A nanobody against a DinB-like domain-containing protein

The target is a DinB-like domain-containing protein from the Bacteroidota/Chlorobiota group, and the binder is a nanobody, a single-domain antibody. Residues in each chain are numbered sequentially from the first one shown.

Target sequence: MPPPRDLSPDARLRHELTALLRGGQAHAGLRALDGVPEAHVNDRVDGLPYSLYDLVWHLRYAQADLLEYATSDDYASKDWPDDYWPDAPADSGDWDRERAAFLRDLDTLVTLAETADLTAELDHAPGYTVLRQLLVAADHNSHHLGQIVALRRQLGLWPPPGEGHPDGV

Starting binder sequence: EVQLVESGGGVVQPGGSLRLSCVASRITLGSSSTAWYRQTPGNQRDWLATISSKGRIKYADSVKGRFTVSRDNAKNTVYLQMNSLRPEDTALYYCRDKFSDYWGQGTLVTVSS

Predicted complex (target, then binder):
């Protein structure tokens, strides 16, 4: 959907950034997380090192880490890759909790995109900006949401019940 | 190539104990996360336990209190100590490197009265 035609240059740039964070032009976008049966969140296919649960947990953790990186004066590095992936499969309710936390922090990123000094350098990482973290979040989210759709197809879980052809591939 | 080799399986009576080993080549288990799984015929592999590179350990509820994971970095080996074994623990046991997704060939544990 195109932005309103009278936006200032700054408001227009922020409109594009928030649109990108909300899924941009990706076919499935955030709908990749809709209608996942809890009974299947831990299912695996040969040759892939992750389940659907692993991916949503990773999305939530990595996005929260980028948000902390952008907003905390006291950011502490995490241990790649161990800290960025779950140690155990999902228990009851874990998929829904991770999905909700991811979406809640995404709303916070969108607020940051609307209100922050985007080109301000981070105190703990001179040379990096708030804008950089938002762009990395959008890029990273799009990548793993695409993996979720691909894995759902392999598991026979795409499209969700009651939908025709979903927009994603 | 990366290989994971399980050993230590065998036949044991209910209530008995076994210690399984997972020895790796061409990867360092102390720099990776290792998980134990088991599989019965016709079923998917069931996760049992994970030990991370930092030594965080988690167990499935079905084995918590009976099974213990440990790692010996000098031997590049992860162990699964299985105590108080039950007939339902009969399975093919696998270790897996979490990030490379390499699996061993499995070691058979049979708990038989």
């Amino acid at each position: 959907m195109p932005p309103p035609r009278d936006l200032s240059p700054d408001a227009r740039l922020r409109h594009e950034l928030t649109a990108l964070l909300r899924g941009g032009q990706a076919h499935a976008g955030l709908r990749a997380l809709d209608g996942v049966p809890e009974a299947h969140v831990n299912d695996r296919v040969d040759g892939l090192p992750y389940s659907l649960y692993d991916l949503v947990w990773h999305l939530r953790y990595a996005q929260a880490d980028l948000l902390e990186y952008a907003t905390s004066d006291d950011y502490a590095s995490k241990d790649w890759p161990d800290d960025y992936w779950p140690d155990a499969p999902a228990d009851s309710g874990d998929w829904d909790r991770e999905r909700a936390a991811f979406l809640r922090d995404l709303d916070t990123l969108v607020t940051l995109a609307e209100t922050a000094d985007l080109t301000a350098e981070l105190d703990h990482a001179p040379g990096y900006t708030v804008l950089r973290q938002l762009l990395v979040a959008a890029d990273h989210n799009s990548h793993h949401l695409g993996q979720i759709v691909a894995l759902r197809r392999q598991l026979g879980l795409w499209p969700p019940p009651g939908e025709g052809h979903p927009d994603g591939v | 190539e990366v290989q994971l080799v399980e050993s230590g399986g065998g036949v044991v009576q209910p209530g008995g104990s076994l210690r399984l080993s997972c020895v790796a080549s061409r990867i360092t288990l102390g720099s990776s996360s290792t998980a134990w799984y088991r599989q019965t015929p016709g079923n998917q592999r069931d996760w049992l336990a994970t030990i991370s590179s930092k030594g965080r350990i988690k167990y499935a509820d079905s084995v918590k209190g009976r099974f213990t994971v440990s790692r010996d970095n000098a031997k590049n080996t992860v162990y699964l100590q299985m105590n108080s074994l039950r007939p339902e623990d009969t399975a093919l046991y696998y270790c897996r490197d979490k990030f490379s997704d390499y699996w061993g060939q499995g070691t058979l544990v049979t708990v038989s009265s």

The structures and the binding outcomes described here are all computed from predicted models; none has been measured.

The first design carries T50L/R56S, both in CDR2. The effect on target engagement is predicted to be strongly reduced relative to the parent sequence, which is kept. In the parent, the T50 side chain hydrogen-bonds to the backbone of target D87, and R56 forms salt bridges with target D83 and D87. The model finds no reliable placement for the variant, so its new contacts cannot be read. Leucine cannot make the hydrogen bond and serine has no charge to offer the acids; either loss could contribute, and this pair does not separate them.

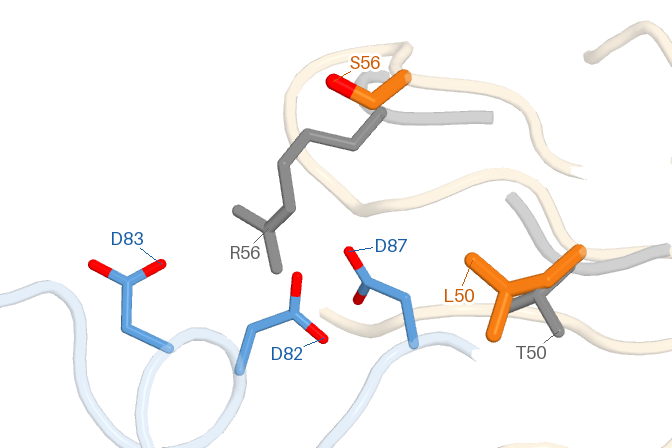
Close-up of T50L/R56S near target D82, D83 and D87, with the old side chains in gray, the new ones in orange and the target's residues in blue. Each close-up shows one of several predicted models, with close polar atoms joined by dashes; some don't hold up in repeat predictions, and the text doesn't count them.

The next design changes one CDR3 residue, D101S. In the binder, when compared with the parent sequence, this mutation is predicted to produce much looser binding, and it is not carried forward. D101 packs against target P49, in a loop. With serine there, the predicted complex is too uncertain to show what replaces that contact. Serine is smaller and has no negative charge, and the loss of one or both may be what hurts.

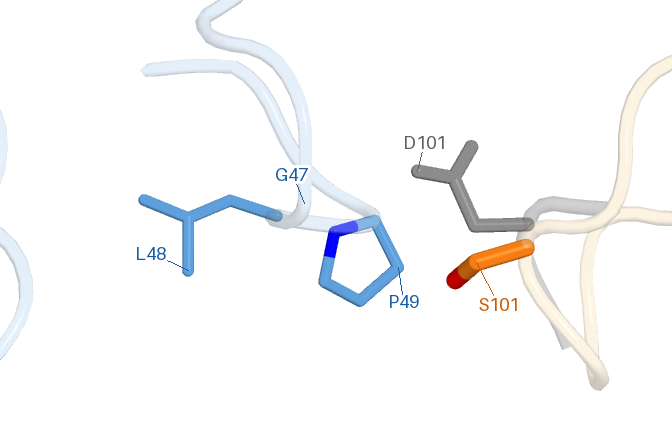
Close-up of D101S, laid onto the parent's pose, near target G47, L48 and P49.

K58L follows, in CDR2. After this mutation, the binder likely binds about as before, and the parent sequence stays in place. K58 lies against target D87, and L58 does the same. Elsewhere, S33 gains a hydrogen bond to target D82, while K98 gains a salt bridge with D82 and a hydrogen bond to its backbone. The parent model shows K58 packing on D87 without a salt bridge, which may be why an uncharged side chain of similar reach is tolerated.

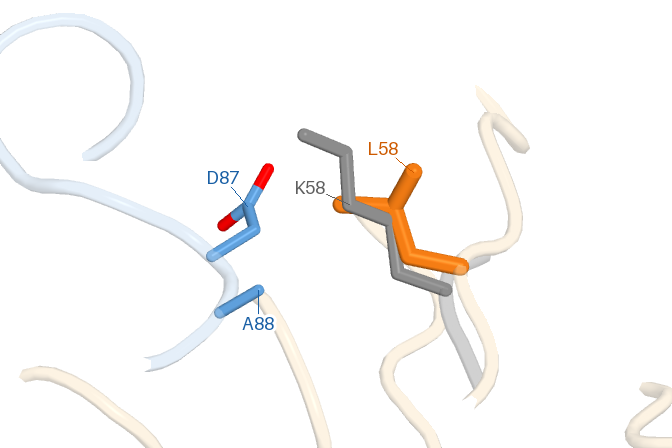
Close-up of K58L near target D87 and A88.

The next design pairs S32K in CDR1 with S52F in CDR2. For this variant, the interface with the target is predicted to be far worse, so both serines remain. In the parent, S32 makes only slight contact with target D82, and S52 only slight contact with D82 and D87. No dependable pose emerges for the variant. A lysine near an acid might be expected to help, so the bulk of phenylalanine is one plausible culprit, but the pair leaves this open.

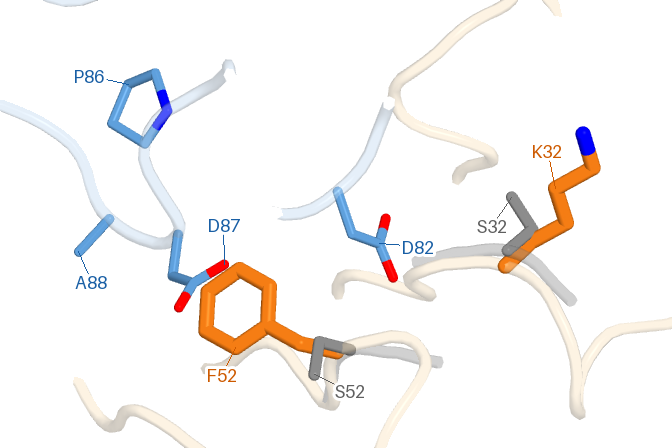
Close-up of S32K/S52F, laid onto the parent's pose, near target D82, P86, D87 and A88.

S52Y/K58R also combines two mutations, both in CDR2. The annotation for this design is strongly affinity-reducing, as a prediction, and neither mutation is kept. S52 grazes target D82 and D87, and K58 packs on D87; the variant's own contacts cannot be resolved with confidence. Arginine preserves the positive charge of lysine, whereas tyrosine is far larger than serine, so crowding at position 52 is a reasonable but unproven inference.

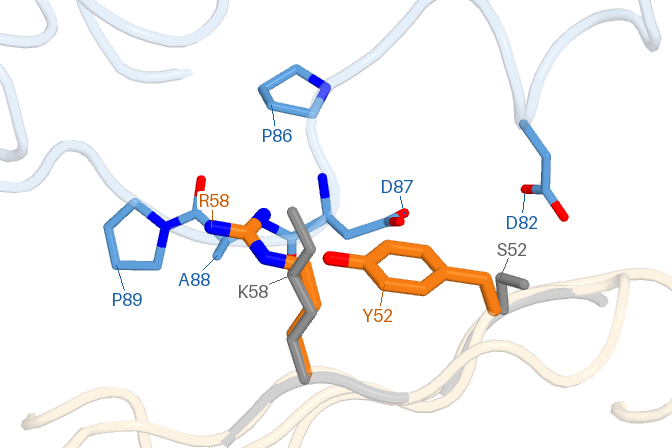
Close-up of S52Y/K58R, laid onto the parent's pose, near target D82, P86, D87, A88 and P89.

R56N returns to position 56 in CDR2, this time alone. Its effect on target engagement is predicted to be strongly reduced relative to the parent sequence, which is retained. R56 holds target D83 and D87 through salt bridges. Asparagine is polar but uncharged, and the model gives no trustworthy view of its contacts. The likely reason is the lost positive charge, which would also fit the earlier design containing R56S.

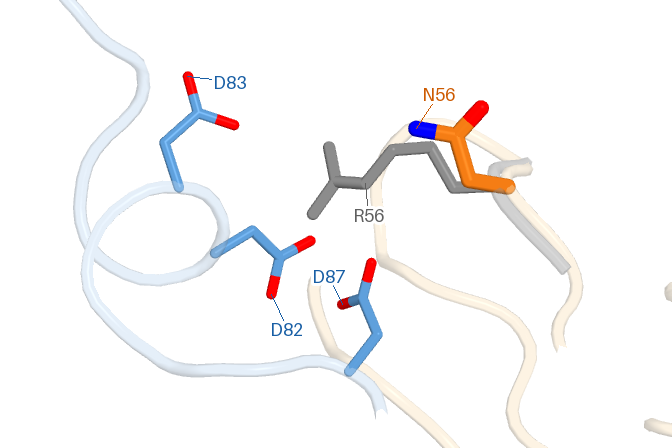
Close-up of R56N, laid onto the parent's pose, near target D82, D83 and D87.

S53V lies in the same loop, CDR2. In the binder, when compared with the parent sequence, it is predicted to produce roughly equivalent binding, and S53 is kept. S53 hydrogen-bonds to target D82 through both its backbone and its side chain. V53 keeps the backbone bond and packs on D82 instead of using its side chain for a hydrogen bond, while neighboring S52 gains a hydrogen bond to D82. These retained and substituted contacts may offset the lost one.

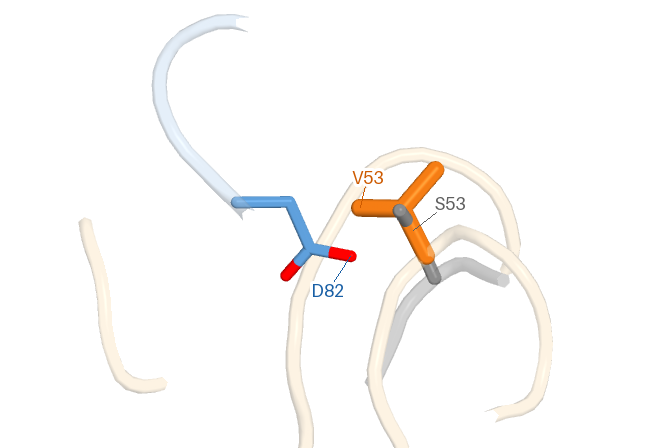
Close-up of S53V near target D82.

The next design carries S52D/S53T, two adjacent CDR2 mutations. After them, the binder likely binds much more loosely, and the parent sequence is unchanged. The parent has S52 lightly touching target D82 and D87, with S53 hydrogen-bonded to D82. The new arrangement is not predicted reliably. An aspartate at position 52 would bring negative charge toward two target acids, so repulsion is a plausible reason, though the contribution of S53T is not isolated.

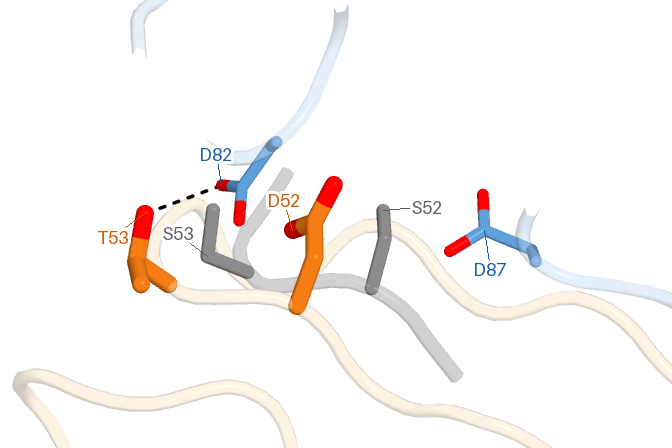
Close-up of S52D/S53T near target D82 and D87.

K98T is a single mutation in CDR3. For this variant, the interface with the target is predicted to be far worse, so K98 stays. In the parent, the K98 side chain forms a salt bridge with target D87 and hydrogen-bonds to the backbone of P86. Threonine is shorter and uncharged, and the variant has no confidently modeled contacts to compare. Losing a long, positively charged side chain beside an acid is the simplest inferred explanation.

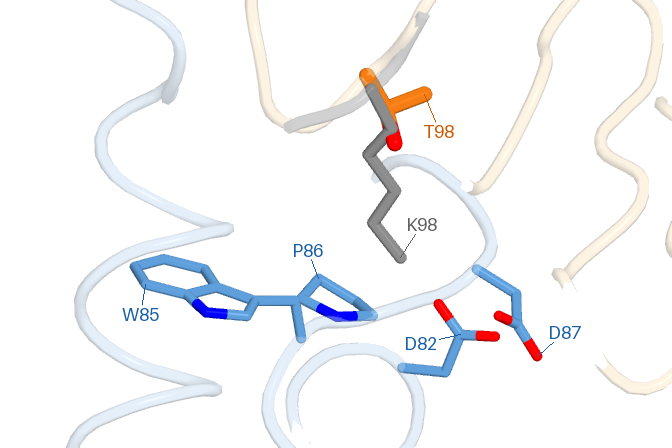
Close-up of K98T near target D82, W85, P86 and D87.

S53F tests a much larger side chain at a CDR2 position already seen with valine. The annotation is strongly affinity-reducing, again as a prediction, and the mutation is set aside. S53 begins with its backbone and side-chain hydrogen bonds to target D82; whether F53 preserves any of them cannot be told from the uncertain model. Since V53 was predicted to be tolerated, the size of phenylalanine, rather than the loss of the hydroxyl alone, is the likelier problem.

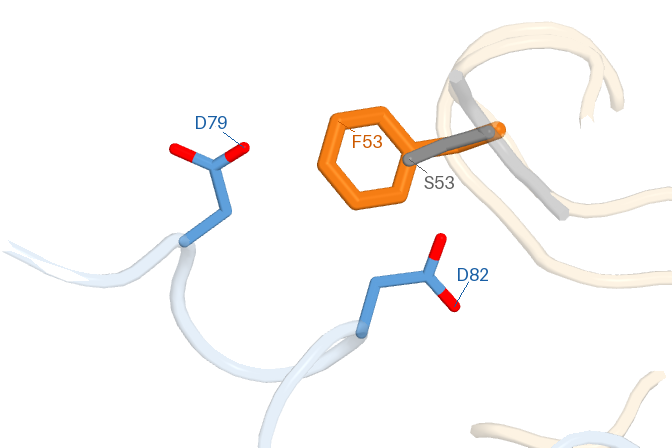
Close-up of S53F near target D79 and D82.

D101T revisits the CDR3 aspartate that packs on target P49. Its effect on target engagement is predicted to be strongly reduced relative to the parent sequence, which keeps D101. The variant's contacts remain unresolved. Threonine restores some of the bulk that serine lacked, but not the negative charge, so the charge now looks like the more important feature of D101.

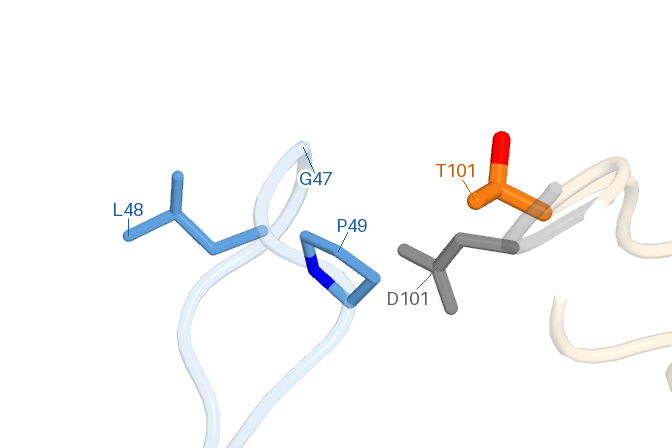
Close-up of D101T, laid onto the parent's pose, near target G47, L48 and P49.

The next design joins S52T in CDR2 to S100N in CDR3. In the binder, when compared with the parent sequence, the pair is predicted to produce tighter binding, and both mutations enter the new parent. S52 made only slight contact with target D82 and D87, whereas T52 packs on D82. Residue 100 has no steady target contact before or after. Threonine's small gain in size may help at position 52, but an indirect contribution from N100 cannot be excluded.

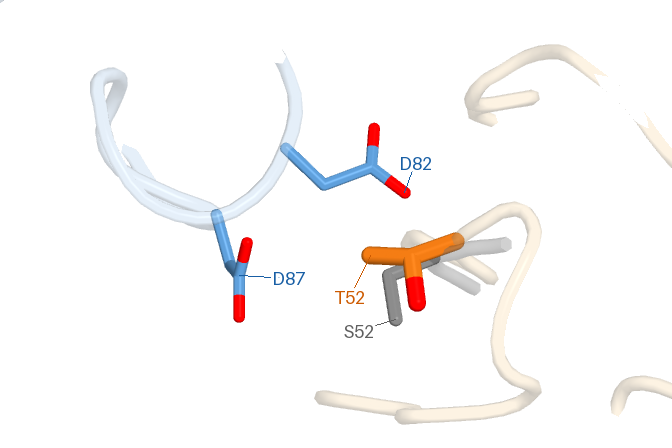
Close-up of S52T near target D82 and D87.

S31D, in CDR1, is made on that new parent. After this mutation, the binder likely binds tighter, and D31 is carried forward. Neither S31 nor D31 makes a steady contact with the target, so the contacts do not explain the predicted gain.

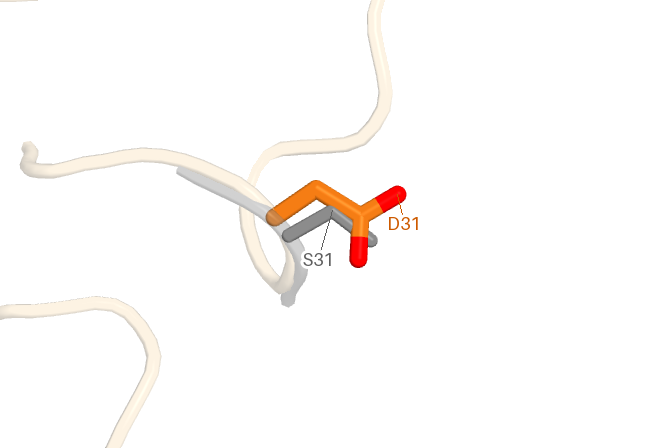
Close-up of S31D, with no target residue near enough to be drawn.

K58R now appears by itself in CDR2. For this variant, the interface with the target is predicted to be about as good as before, and K58 is retained. Lysine and arginine both pack on target D87, and both are positively charged, which plausibly accounts for the similarity. The result also makes S52Y the likelier source of trouble in the earlier S52Y/K58R design, although the parent sequence has changed since then.

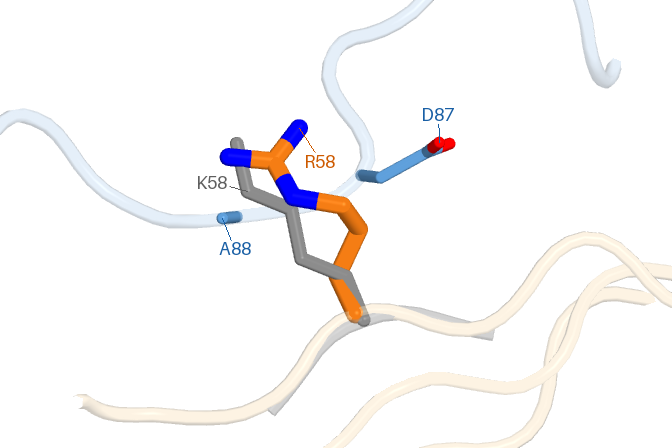
Close-up of K58R near target D87 and A88.

F99W/D101F alters two CDR3 positions together. The annotation is strongly affinity-reducing, by prediction, and the parent sequence stands. F99 packs on target P81, D82 and W85, but W99 keeps only the W85 contact. F101 packs on G47 and P49 and adds a backbone-to-backbone hydrogen bond with G47. Meanwhile, T52 loses its packing on D82, and R56 loses a hydrogen bond to the D82 backbone. The larger aromatics may disturb the fit around D82, but their effects cannot be separated.

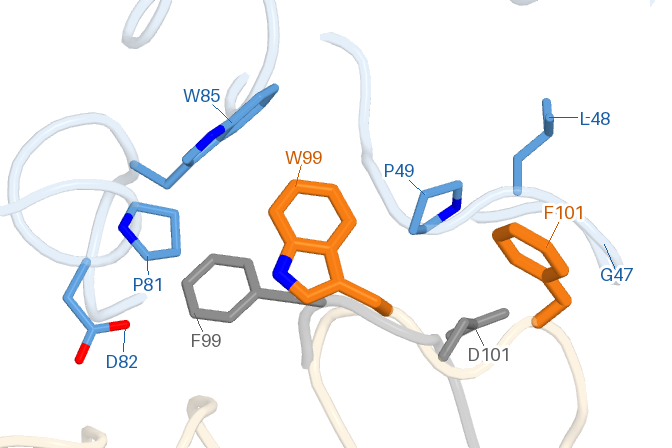
Close-up of F99W/D101F near target G47, L48, P49, P81, D82 and W85.

I57T replaces a greasy CDR2 residue with a polar one. Its effect on target engagement is predicted to be improved relative to the parent sequence, and T57 is adopted. Neither side chain steadily touches the target. Elsewhere, hydrogen bonds appear from S33 to target D82, Y37 to the D87 backbone and Q44 to N42. Others disappear, namely those from T50 to the D87 backbone and from the S53 backbone to D82, as does W47's packing on P89. This mixed exchange does not clearly explain the gain.

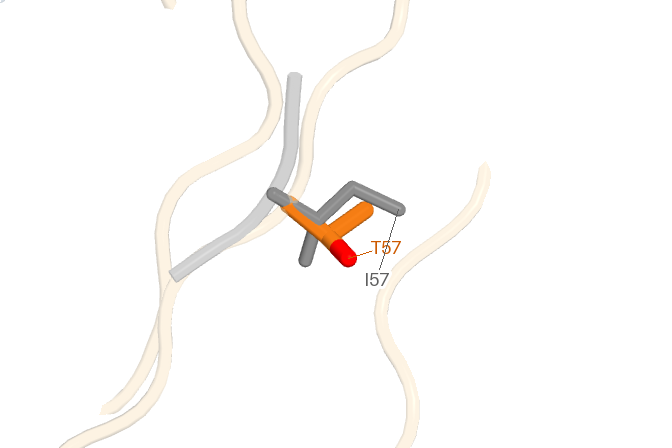
Close-up of I57T, with the old binder laid onto the new pose and no target residue near enough to be drawn.

The overall best design is this last one, carrying S31D, S52T, I57T and S100N, and it is predicted to bind far better than the starting sequence.

Final binder sequence: EVQLVESGGGVVQPGGSLRLSCVASRITLGDSSTAWYRQTPGNQRDWLATITSKGRTKYADSVKGRFTVSRDNAKNTVYLQMNSLRPEDTALYYCRDKFNDYWGQGTLVTVSS

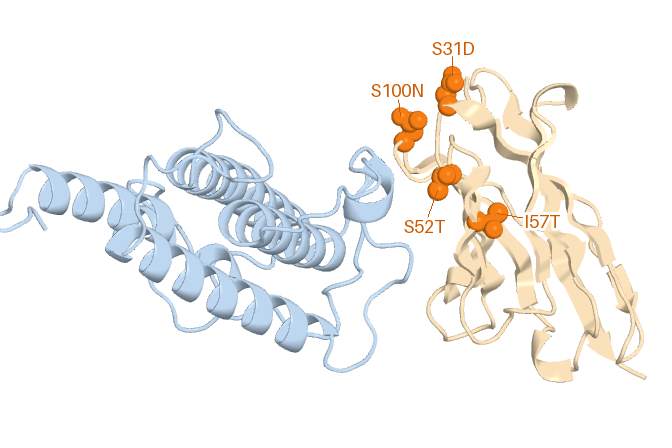
The whole final complex, with the target in pale blue, the binder in pale orange and the side chains that differ from the start shown as orange spheres.

This target presents a cluster of acids, D79, D82, D83 and D87, and the predictions favor a binder that meets them with positive charge. R56 and K98 matter most among the basic positions tested: uncharged replacements are predicted to be costly at both. In the final model, R56 pairs with D79 and D83, and K98 with D82 and D87. K54 also pairs with D79, but it was never varied. Position 58 is more forgiving, accepting lysine, arginine or leucine.

Position 101 favors aspartate. Serine and threonine are each predicted to fail there, as is phenylalanine when paired with F99W. The final model offers a reason, a salt bridge between D101 and target R44. F99 sits well against P81, D82 and W85, though tryptophan was tested there only alongside D101F.

Near D82, small side chains are the safer choice. Position 53 tolerates serine or valine but not phenylalanine. At position 52, threonine belongs to a favorable pair, while phenylalanine, tyrosine and aspartate appear only in unfavorable ones, so bulk and negative charge there are best avoided, with some doubt. Finally, S31D and I57T are predicted to help without touching the target, a reminder that a contact list does not capture everything that shapes a predicted interface.